# Side-chain changes in a minibinder against a Vibrionaceae lysozyme

The target is a lysozyme from Vibrionaceae.

Target sequence: MRFNKLTGALLAGAIAVTGAFEGYRQISYQDVGGVWTACYGETLNIKQGDTFTKEQCDAMLASSLNKHNTPLEDIPQQLPTNVHLASLDLAYNIGTGAFKRSTMYRYLLNADYPPACHEIMKWRFVAGKDCAIRSNHCYGIVKRRDVVQQLCMGTIKINEALVQIGQMPLDKEIVEAMNATQ

Starting binder sequence: RRRVRLSRRERETVKLFIRALFGDDAEDVIRKVFAGDDDYFDFDEDEEDLELRVFYLLVRRYYRRRR

Backbone model:
Amino acid sequence: MRFNKLTGALLAGAIAVTGAFEGYRQISYQDVGGVWTACYGETLNIKQGDTFTKEQCDAMLASSLNKHNTPLEDIPQQLPTNVHLASLDLAYNIGTGAFKRSTMYRYLLNADYPPACHEIMKWRFVAGKDCAIRSNHCYGIVKRRDVVQQLCMGTIKINEALVQIGQMPLDKEIVEAMNATQ
Amino acid sequence: RRRVRLSRRERETVKLFIRALFGDDAEDVIRKVFAGDDDYFDFDEDEEDLELRVFYLLVRRYYRRRR
Repeated sequence: MRFNKLTGALLAGAIAVTGAFEGYRQISYQDVGGVWTACYGETLNIKQGDTFTKEQCDAMLASSLNKHNTPLEDIPQQLPTNVHLASLDLAYNIGTGAFKRSTMYRYLLNADYPPACHEIMKWRFVAGKDCAIRSNHCYGIVKRRDVVQQLCMGTIKINEALVQIGQMPLDKEIVEAMNATQ
Repeated sequence: RRRVRLSRRERETVKLFIRALFGDDAEDVIRKVFAGDDDYFDFDEDEEDLELRVFYLLVRRYYRRRR
């Protein structure tokens, strides 16, 4: 039996948080490597000229988030909702391979949540450059990690985090459903 | 057991999310929740059906704001 399945309520929160930080384009484009890309960075089965509705993009993100949730499903206890959302955002952004090899993941396996959460800020390098250094032109990653770390630590709630990043808060019923499994 | 009426757009959006999350099982889930009447989304109050109810509310949130 696996823990930490991505429920509909957690999915709603994950789309809102991770979607806010990822680039969003409804019309396909080629990345710097020539790969056809759309929505929140999706490349699977994306071709030149493809166009997607917001609902299609959000469903594609939902599918990708569900796939990235796999390492969390192998953790032998139920994660707190805030830890689950924060961990999923990091796993999505850095990839499941890097996430499974992380010190954060080892802390999660041992239910050591505060030190796990503090590992999030360590993931701020792009192409070998520390994004905490403003002249490297990627400080937005530090801002993302800071919000996600605060959510992980419980110093802000999901709707506080969403408002901080310019997103609509989730409906009360969705937030209540998130908390019903704790 | 709960039944809720969905617009055509809401129904298609619910199907997109079901396909996103249930993979190869998605079409069976869709047939179960829309059995006999494409206008209605049926669910029980157990944990899995509560999860599908949240998908319905997520869909309604998007479309209520678009009018």

All structures and binding outcomes described here are predicted by computation, and none has been measured.

## Mutant 1: Phe17 to Leu and Leu21 to Met

Both changes lie in the binder's first helix, where Phe17 rests against target Asp58, Ala59 and Ala62, and Leu21 against target Leu11, Ala62 and Asn66. The mutant comes out behind the starting design in the prediction. It has no reliable bound position, so its contacts are unknown. Both replacements are hydrophobic, which suggests that shape matters here, though either could be responsible.

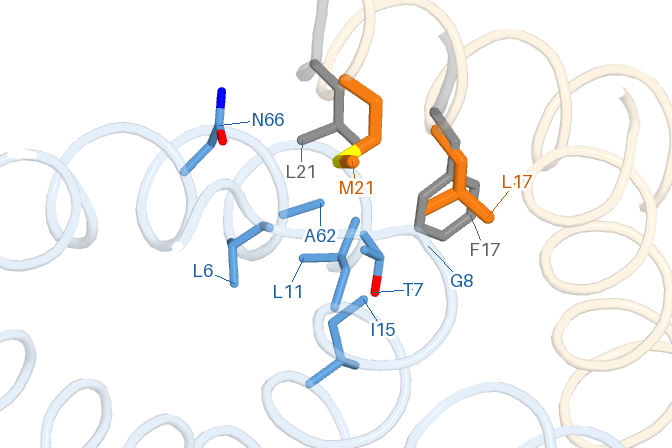
Binder Phe17 to Leu and Leu21 to Met near target Leu11, Ile15, Ala62 and Asn66, with old side chains gray, new ones orange and target residues blue. In every panel, a dashed line is a polar contact in that particular model; a bond that most other predictions lack is treated as absent in the text.

## Mutant 2: Phe17 to Met

Binder Phe17, lying over target Asp58, Ala59 and Ala62, now changes alone, to Met. This mutant is expected to be a weaker binder than the starting design. It cannot be placed confidently on the target. A flexible chain probably substitutes poorly for a broad, rigid ring.

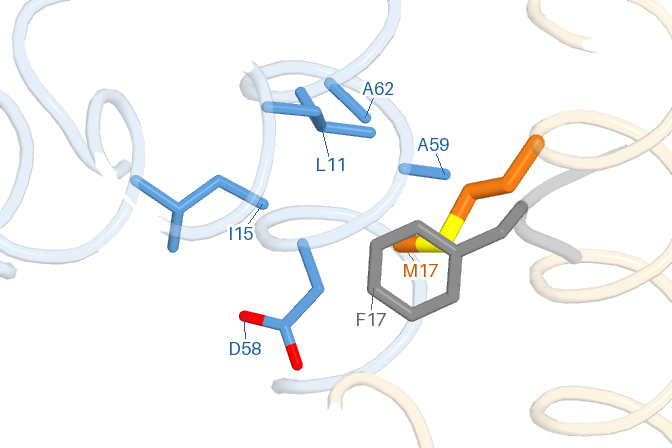
Binder Phe17 to Met near target Leu11, Ile15, Asp58, Ala59 and Ala62.

## Mutant 3: Phe17 to Gln

Gln brings an amide to the spot where binder Phe17 meets target Asp58, Ala59 and Ala62. In the prediction it comes out behind, again without a trustworthy pose. Burying an amide costs it hydrogen bonds to water, which the target's alanine side chains presumably cannot repay.

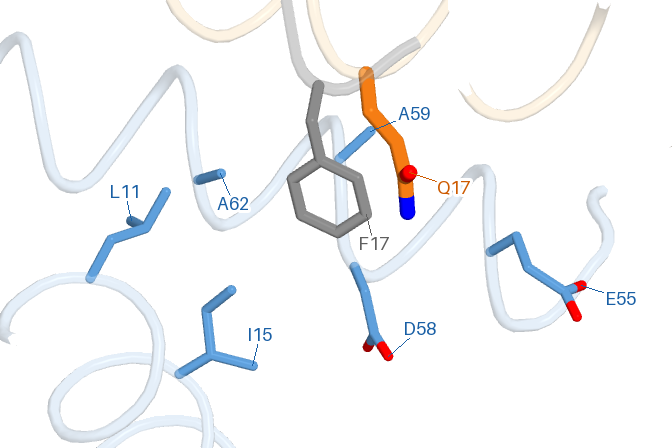
Binder Phe17 to Gln, laid onto the earlier design's pose, near target Asp58, Ala59 and Ala62.

## Mutant 4: Phe17 to Val

Small, branched Val replaces the binder's Phe17 ring at the same patch of target Asp58, Ala59 and Ala62. A weaker binder is expected, and the starting design remains the running best. The bound arrangement is uncertain, but Val is likely too short to cover the patch, and it is also a poor helix former.

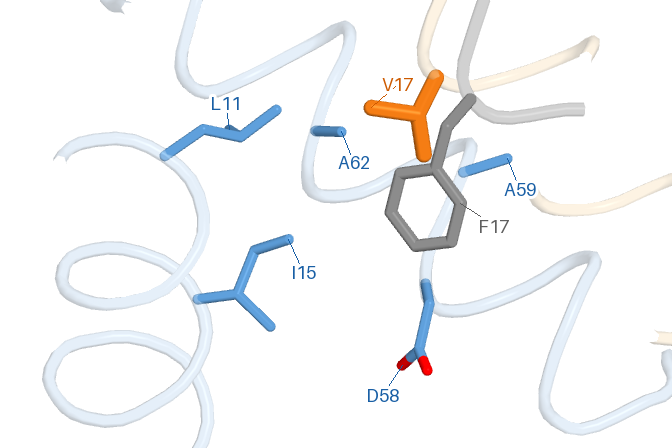
Binder Phe17 to Val near target Leu11, Ile15, Ala59 and Ala62.

## Mutant 5: Tyr62 to Met

Tyr62, late in the binder's third helix, leans on target Lys54 and is changed to Met. The mutant comes out ahead in the prediction and becomes the running best.

Met62 lies against target Asp58 instead, and contacts along the binder's first helix also rearrange. Binder Arg9 adds packing against target Glu55, and binder Ala20 gains a backbone hydrogen bond to target Asn66. Binder Thr13 leaves target Glu55, while binder Leu16 trades target Glu55 and Gln56 for Ala59. The slimmer side chain may let both helices settle more comfortably.

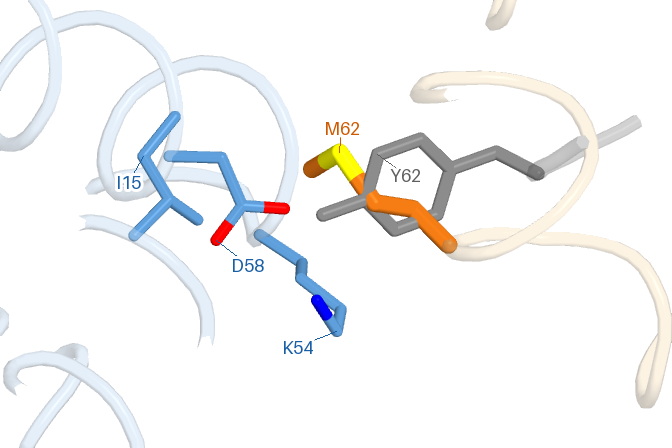
Binder Tyr62 to Met near target Ile15, Lys54 and Asp58.

## Mutant 6: Leu50 to Glu and Arg66 to Phe

Leu50 in the binder's third helix touches target Ala177, while Arg66 in the binder's tail has no lasting contact in the running best. With Glu and Phe in their places, the prediction is about level, and neither change is kept.

Glu50 still touches target Ala177, and Phe66 finds no steady partner. The pose shifts, however. Binder Arg9 leaves target Glu55 to hydrogen bond with target Gln56 and the Thr51 backbone, binder Thr13 returns to Glu55, and binder Leu21 loses target Asn66. These gains and losses may roughly cancel.

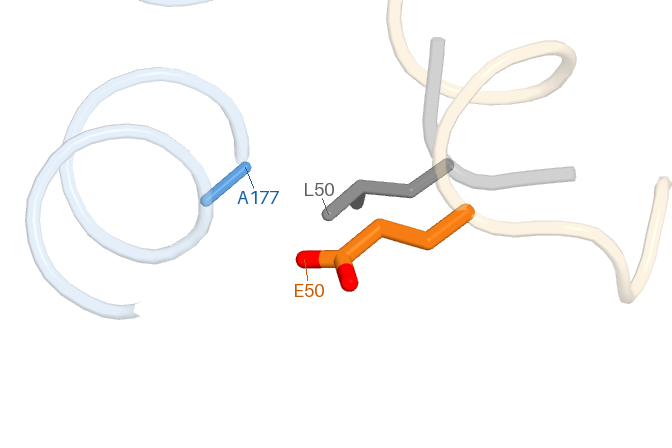
Binder Leu50 to Glu beside target Ala177.

## Mutant 7: Leu16 to Arg

In the first helix, binder Leu16 sits against target Ala59 and is changed to Arg. The result is expected to be a stronger binder, so Arg16 joins Met62 in the running best. Arg16 touches the same alanine, and the contacts do not explain the gain. One possibility is that a positive charge suits the neighbourhood of target Glu55 and Asp58, although no salt bridge appears.

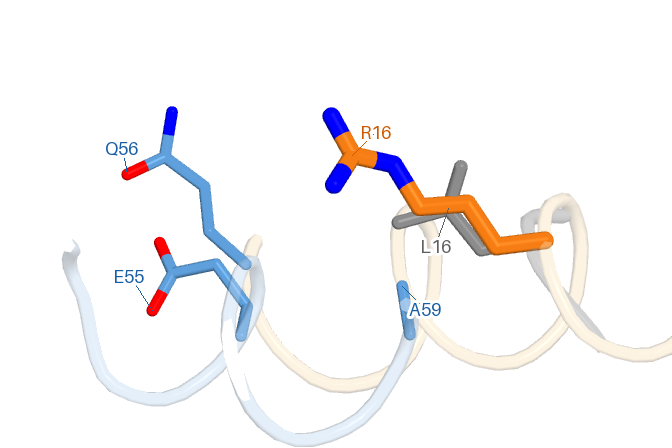
Binder Leu16 to Arg near target Glu55, Gln56 and Ala59.

## Mutant 8: Leu58 to Phe

Binder Leu58, which meets target Ala12 from the middle of the third helix, is enlarged to Phe. It comes out behind the running best in the prediction.

The ring keeps Ala12 and also reaches target Ile15, Ala16, Leu170 and Ile174. Elsewhere, binder Ala20 gains target Ala62, but binder Val54 loses target Gly8. The extra bulk may prop the helix away from the surface, so touching more residues need not mean a better fit.

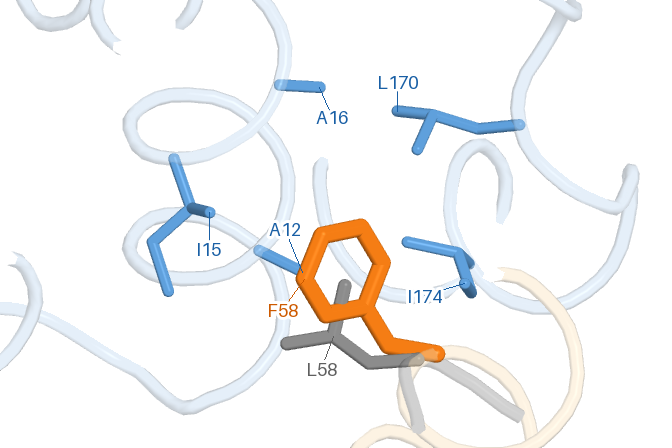
Binder Leu58 to Phe among target Ala12, Ile15, Ala16, Leu170 and Ile174.

## Mutant 9: Leu50 to Phe and Arg61 to Phe

Two residues of the binder's third helix become Phe. Leu50 touches target Ala177, while Arg61 hydrogen bonds to the backbone of target Met168 and Pro169 and lies along Met168 and Leu170. The mutant is expected to be a far weaker binder and is dropped. No dependable pose emerges. Phe cannot donate the side-chain hydrogen bonds of Arg61, a plausible cause, but the two changes are not tested separately.

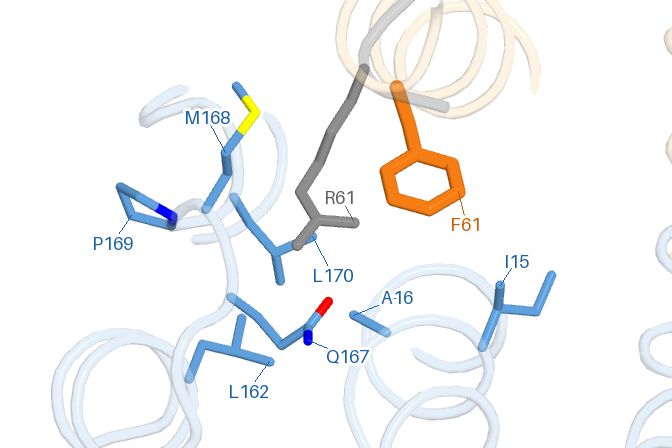
Binder Arg61 to Phe, laid onto the earlier design's pose, near target Met168, Pro169 and Leu170.

## Mutant 10: Arg9 to Glu

Arg9 in the binder's first helix packs against target Glu55 and forms a salt bridge with it, and Glu reverses its charge. This mutant comes out far ahead in the prediction and becomes the running best.

Glu9 hydrogen bonds to target Thr53 and rests on Gln56, despite the like charge of target Glu55 nearby. Further along the helix, binder Thr13, Arg16 and Ala20 gain contacts with target Ala59, Met60 and Ala62, respectively. Binder Tyr63 loses a hydrogen bond to target Asp58. The salt bridge may have been holding the first helix away from a better packing position.

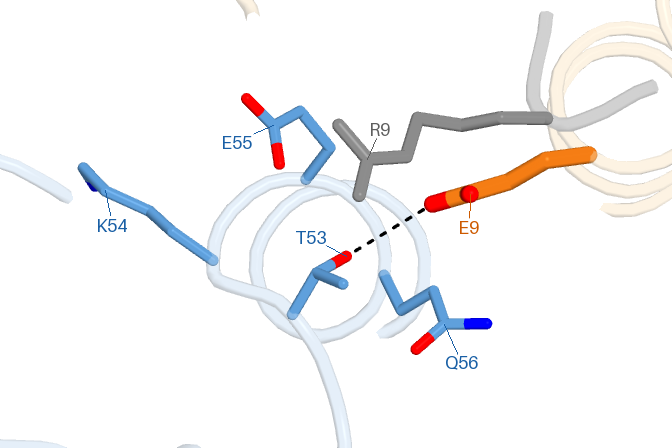
Binder Arg9 to Glu near target Thr53, Lys54, Glu55 and Gln56.

## Mutant 11: Arg65 to Leu

Arg65, in the binder's tail, lies against target Met168 and is changed to Leu. The prediction puts the mutant far behind the running best, with no convincing bound position. The lost contact alone hardly explains so large an effect. Arginine's reach may matter, or its charge near an acidic stretch of the target that includes Asp171.

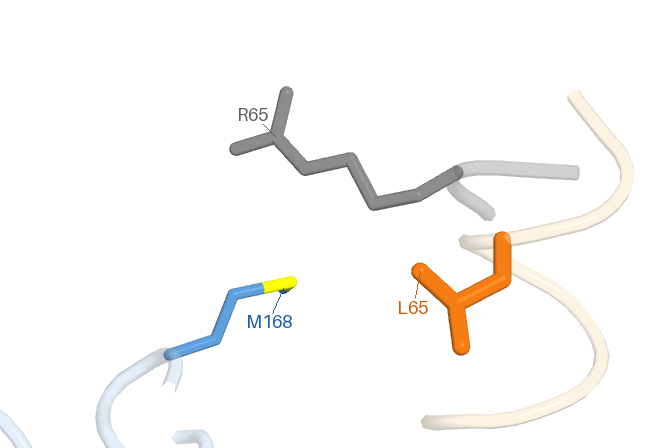
Binder Arg65 to Leu, laid onto the earlier design's pose, beside target Met168.

## Mutant 12: Phe17 to Met

Met is tried again at binder position 17, where Phe now touches target Leu11, Ile15, Ala59 and Ala62. A far weaker binder than the running best is expected. As before, the mutant cannot be placed reliably. The changes kept so far apparently do not relieve the need for the ring, which now sits in a distinctly hydrophobic patch.

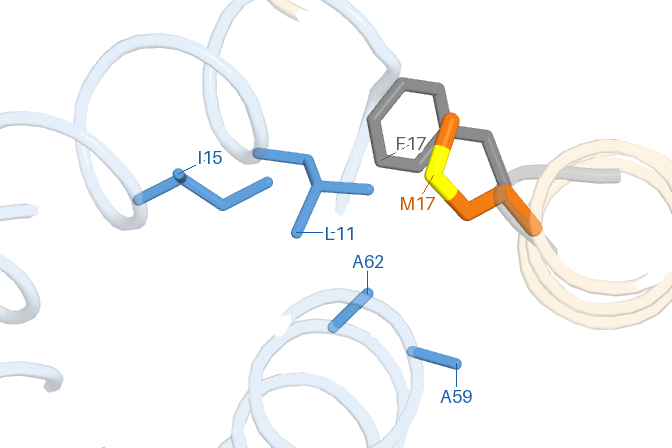
Binder Phe17 to Met among target Leu11, Ile15, Ala59 and Ala62.

## Mutant 13: Asp42 to Asn and Val54 to Ile

Asp42, on the binder's second strand, makes no persistent contact with the target, and Val54 in its third helix touches target Gly8. With Asn and Ile at these positions, the mutant comes out ahead in the prediction, and both changes enter the running best.

Ile54 keeps Gly8 and extends to target Ala9, Ile174 and Ala177, bridging two target helices, while Asn42 remains without a partner. Better filling by Ile is the likelier explanation, but a contribution from removing the charge at position 42 cannot be excluded.

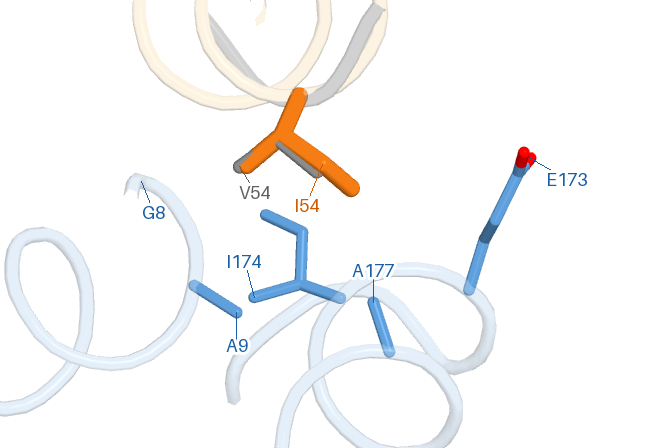
Binder Val54 to Ile near target Gly8, Ala9, Ile174 and Ala177.

## Mutant 14: Glu9 to Leu

Leu replaces binder Glu9, which hydrogen bonds to target Thr53, rests on Gln56 and lies close to Glu55. Predicted binding is essentially unchanged, and Glu9 stays. Leu9 retains only the packing against target Gln56. This suggests that neither the negative charge nor the hydrogen bond is essential to the earlier gain at this position.

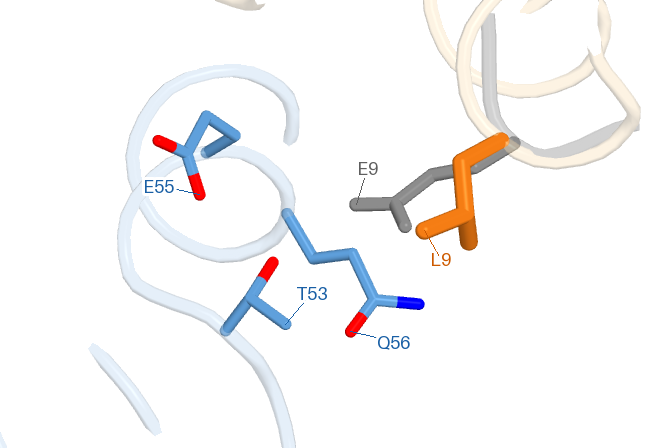
Binder Glu9 to Leu near target Thr53, Glu55 and Gln56.

## Mutant 15: Glu9 to Gln

Binder Glu9, in contact with target Thr53 and Gln56, becomes its neutral counterpart Gln. This mutant is expected to be a far weaker binder than the running best.

Gln9 hydrogen bonds to target Glu55 and packs against it. Binder Thr13, Arg16 and Met62 lose target Ala59, Met60 and Glu55, respectively, while binder Tyr63 touches target Lys54 and regains its hydrogen bond to Asp58. Much of this recalls the arrangement with Arg9. Arg and Gln can both donate hydrogen bonds to target Glu55 and may thereby draw the helix out of place, whereas Glu and Leu settle on Gln56.

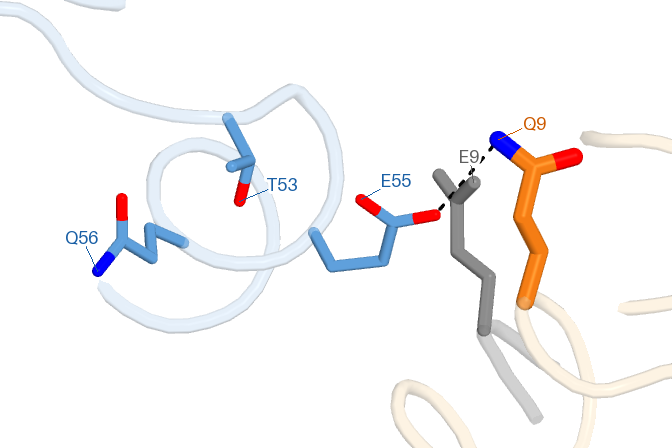
Binder Glu9 to Gln near target Thr53, Glu55 and Gln56.

## Mutant 16: Phe17 to His and Ile54 to Lys

His replaces binder Phe17, which touches target Leu11, Ile15 and Ala62, and Lys replaces binder Ile54, which touches target Gly8, Ala9, Ile174 and Ala177. The pair comes out far behind in the prediction, leaving the pose unresolved. Each change puts a polar group against a nonpolar surface, so either or both could account for the loss.

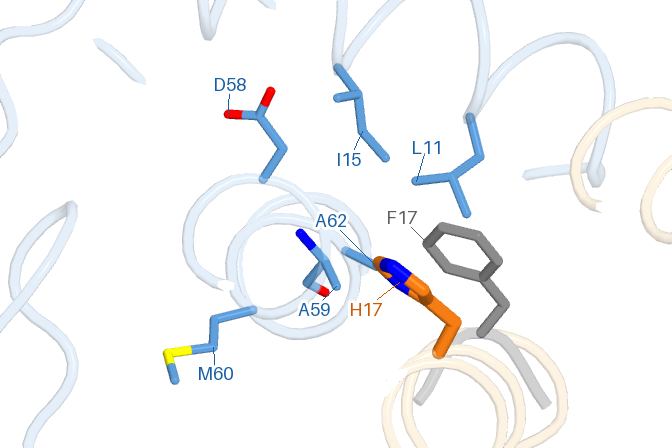
Binder Phe17 to His, laid onto the earlier design's pose, near target Leu11, Ile15 and Ala62.

## Mutant 17: Arg66 to His

In the running best, Arg66 in the binder's tail forms a salt bridge with target Glu55. Changing it to His leaves the prediction about even, and Arg is retained. His66 has no stable target contact, so the salt bridge seems to add little, as is common for charge pairs on a flexible chain end.

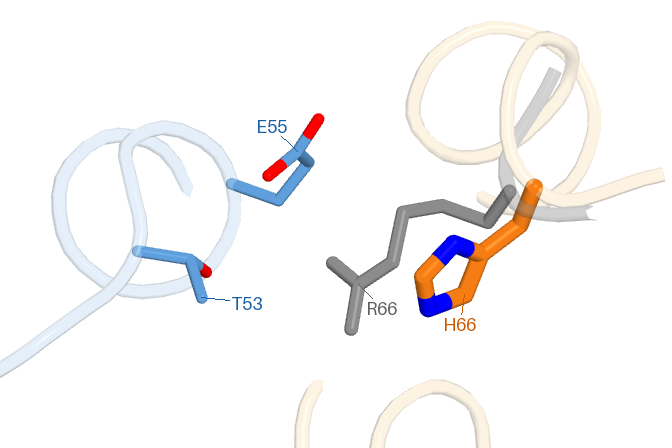
Binder Arg66 to His near target Thr53 and Glu55.

## Mutant 18: Glu51 to Lys and Phe55 to Ala

In the binder's third helix, Glu51 touches target Thr7 and hydrogen bonds to the Gly8 backbone, while Phe55 covers that same glycine. With Lys and Ala in their places, a far weaker binder is expected, and the running best stands. No credible pose is found. Lys cannot accept a hydrogen bond through its side chain as Glu does, and Ala would probably leave the glycine uncovered, but the two effects cannot be separated.

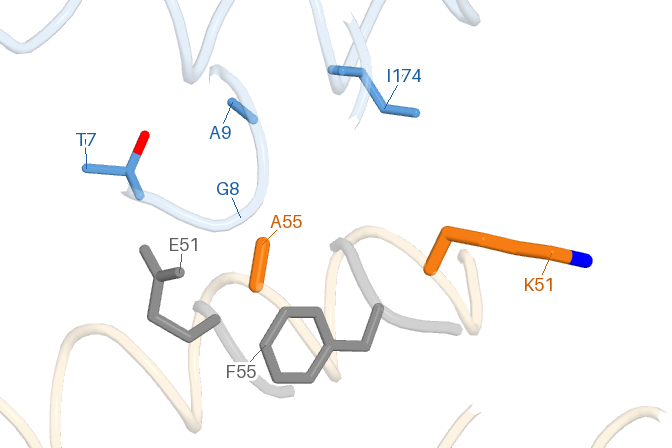
Binder Glu51 to Lys and Phe55 to Ala, laid onto the earlier design's pose, near target Thr7, Gly8, Ala9 and Ile174.

## The final design

The overall best is mutant 13, which comes out far ahead of the starting design in the prediction and has a confidently modelled interface. It carries Arg9 to Glu, Leu16 to Arg, Asp42 to Asn, Val54 to Ile and Tyr62 to Met.

Final binder sequence: RRRVRLSREERETVKRFIRALFGDDAEDVIRKVFAGDDDYFNFDEDEEDLELRIFYLLVRRMYRRRR

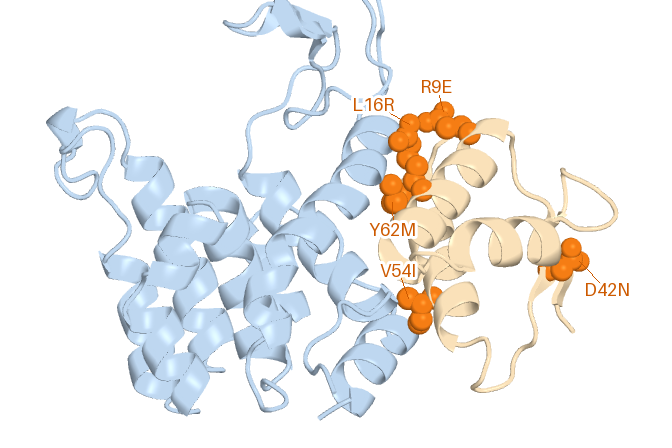
The whole final complex, with the target pale blue, the binder pale orange and the side chains that differ from the start as orange spheres.

## What this target wants from a binder

The predictions favor two binder helices fitted closely to a largely nonpolar surface. On the first helix, they favor Phe17 against target Leu11, Ile15 and Ala62, flanked by binder Ala20 and Leu21, since every mutant lacking this Phe falls behind. Arg is preferred to Leu at binder position 16. Position 9 does best with a side chain that rests on target Gln56, such as Glu or Leu, and worse with Arg or Gln, which engage target Glu55.

On the third helix, the predictions favor moderately sized hydrophobic side chains: Ile54 between target Gly8 and Ile174, Leu58 rather than Phe over target Ala12, and Met62 rather than Tyr beside target Asp58. They also support keeping binder Glu51 and Arg61, which hydrogen bond to the target backbone, and Phe55 over target Gly8. The evidence for these three and for Ile54 comes only from paired changes. In the binder's tail, Arg65 is strongly preferred to Leu, whereas position 66 appears tolerant.

The predictions argue against putting polar groups into the hydrophobic patches, adding bulk merely to gain contacts, and preserving a salt bridge or hydrogen bond at the expense of packing along a whole helix.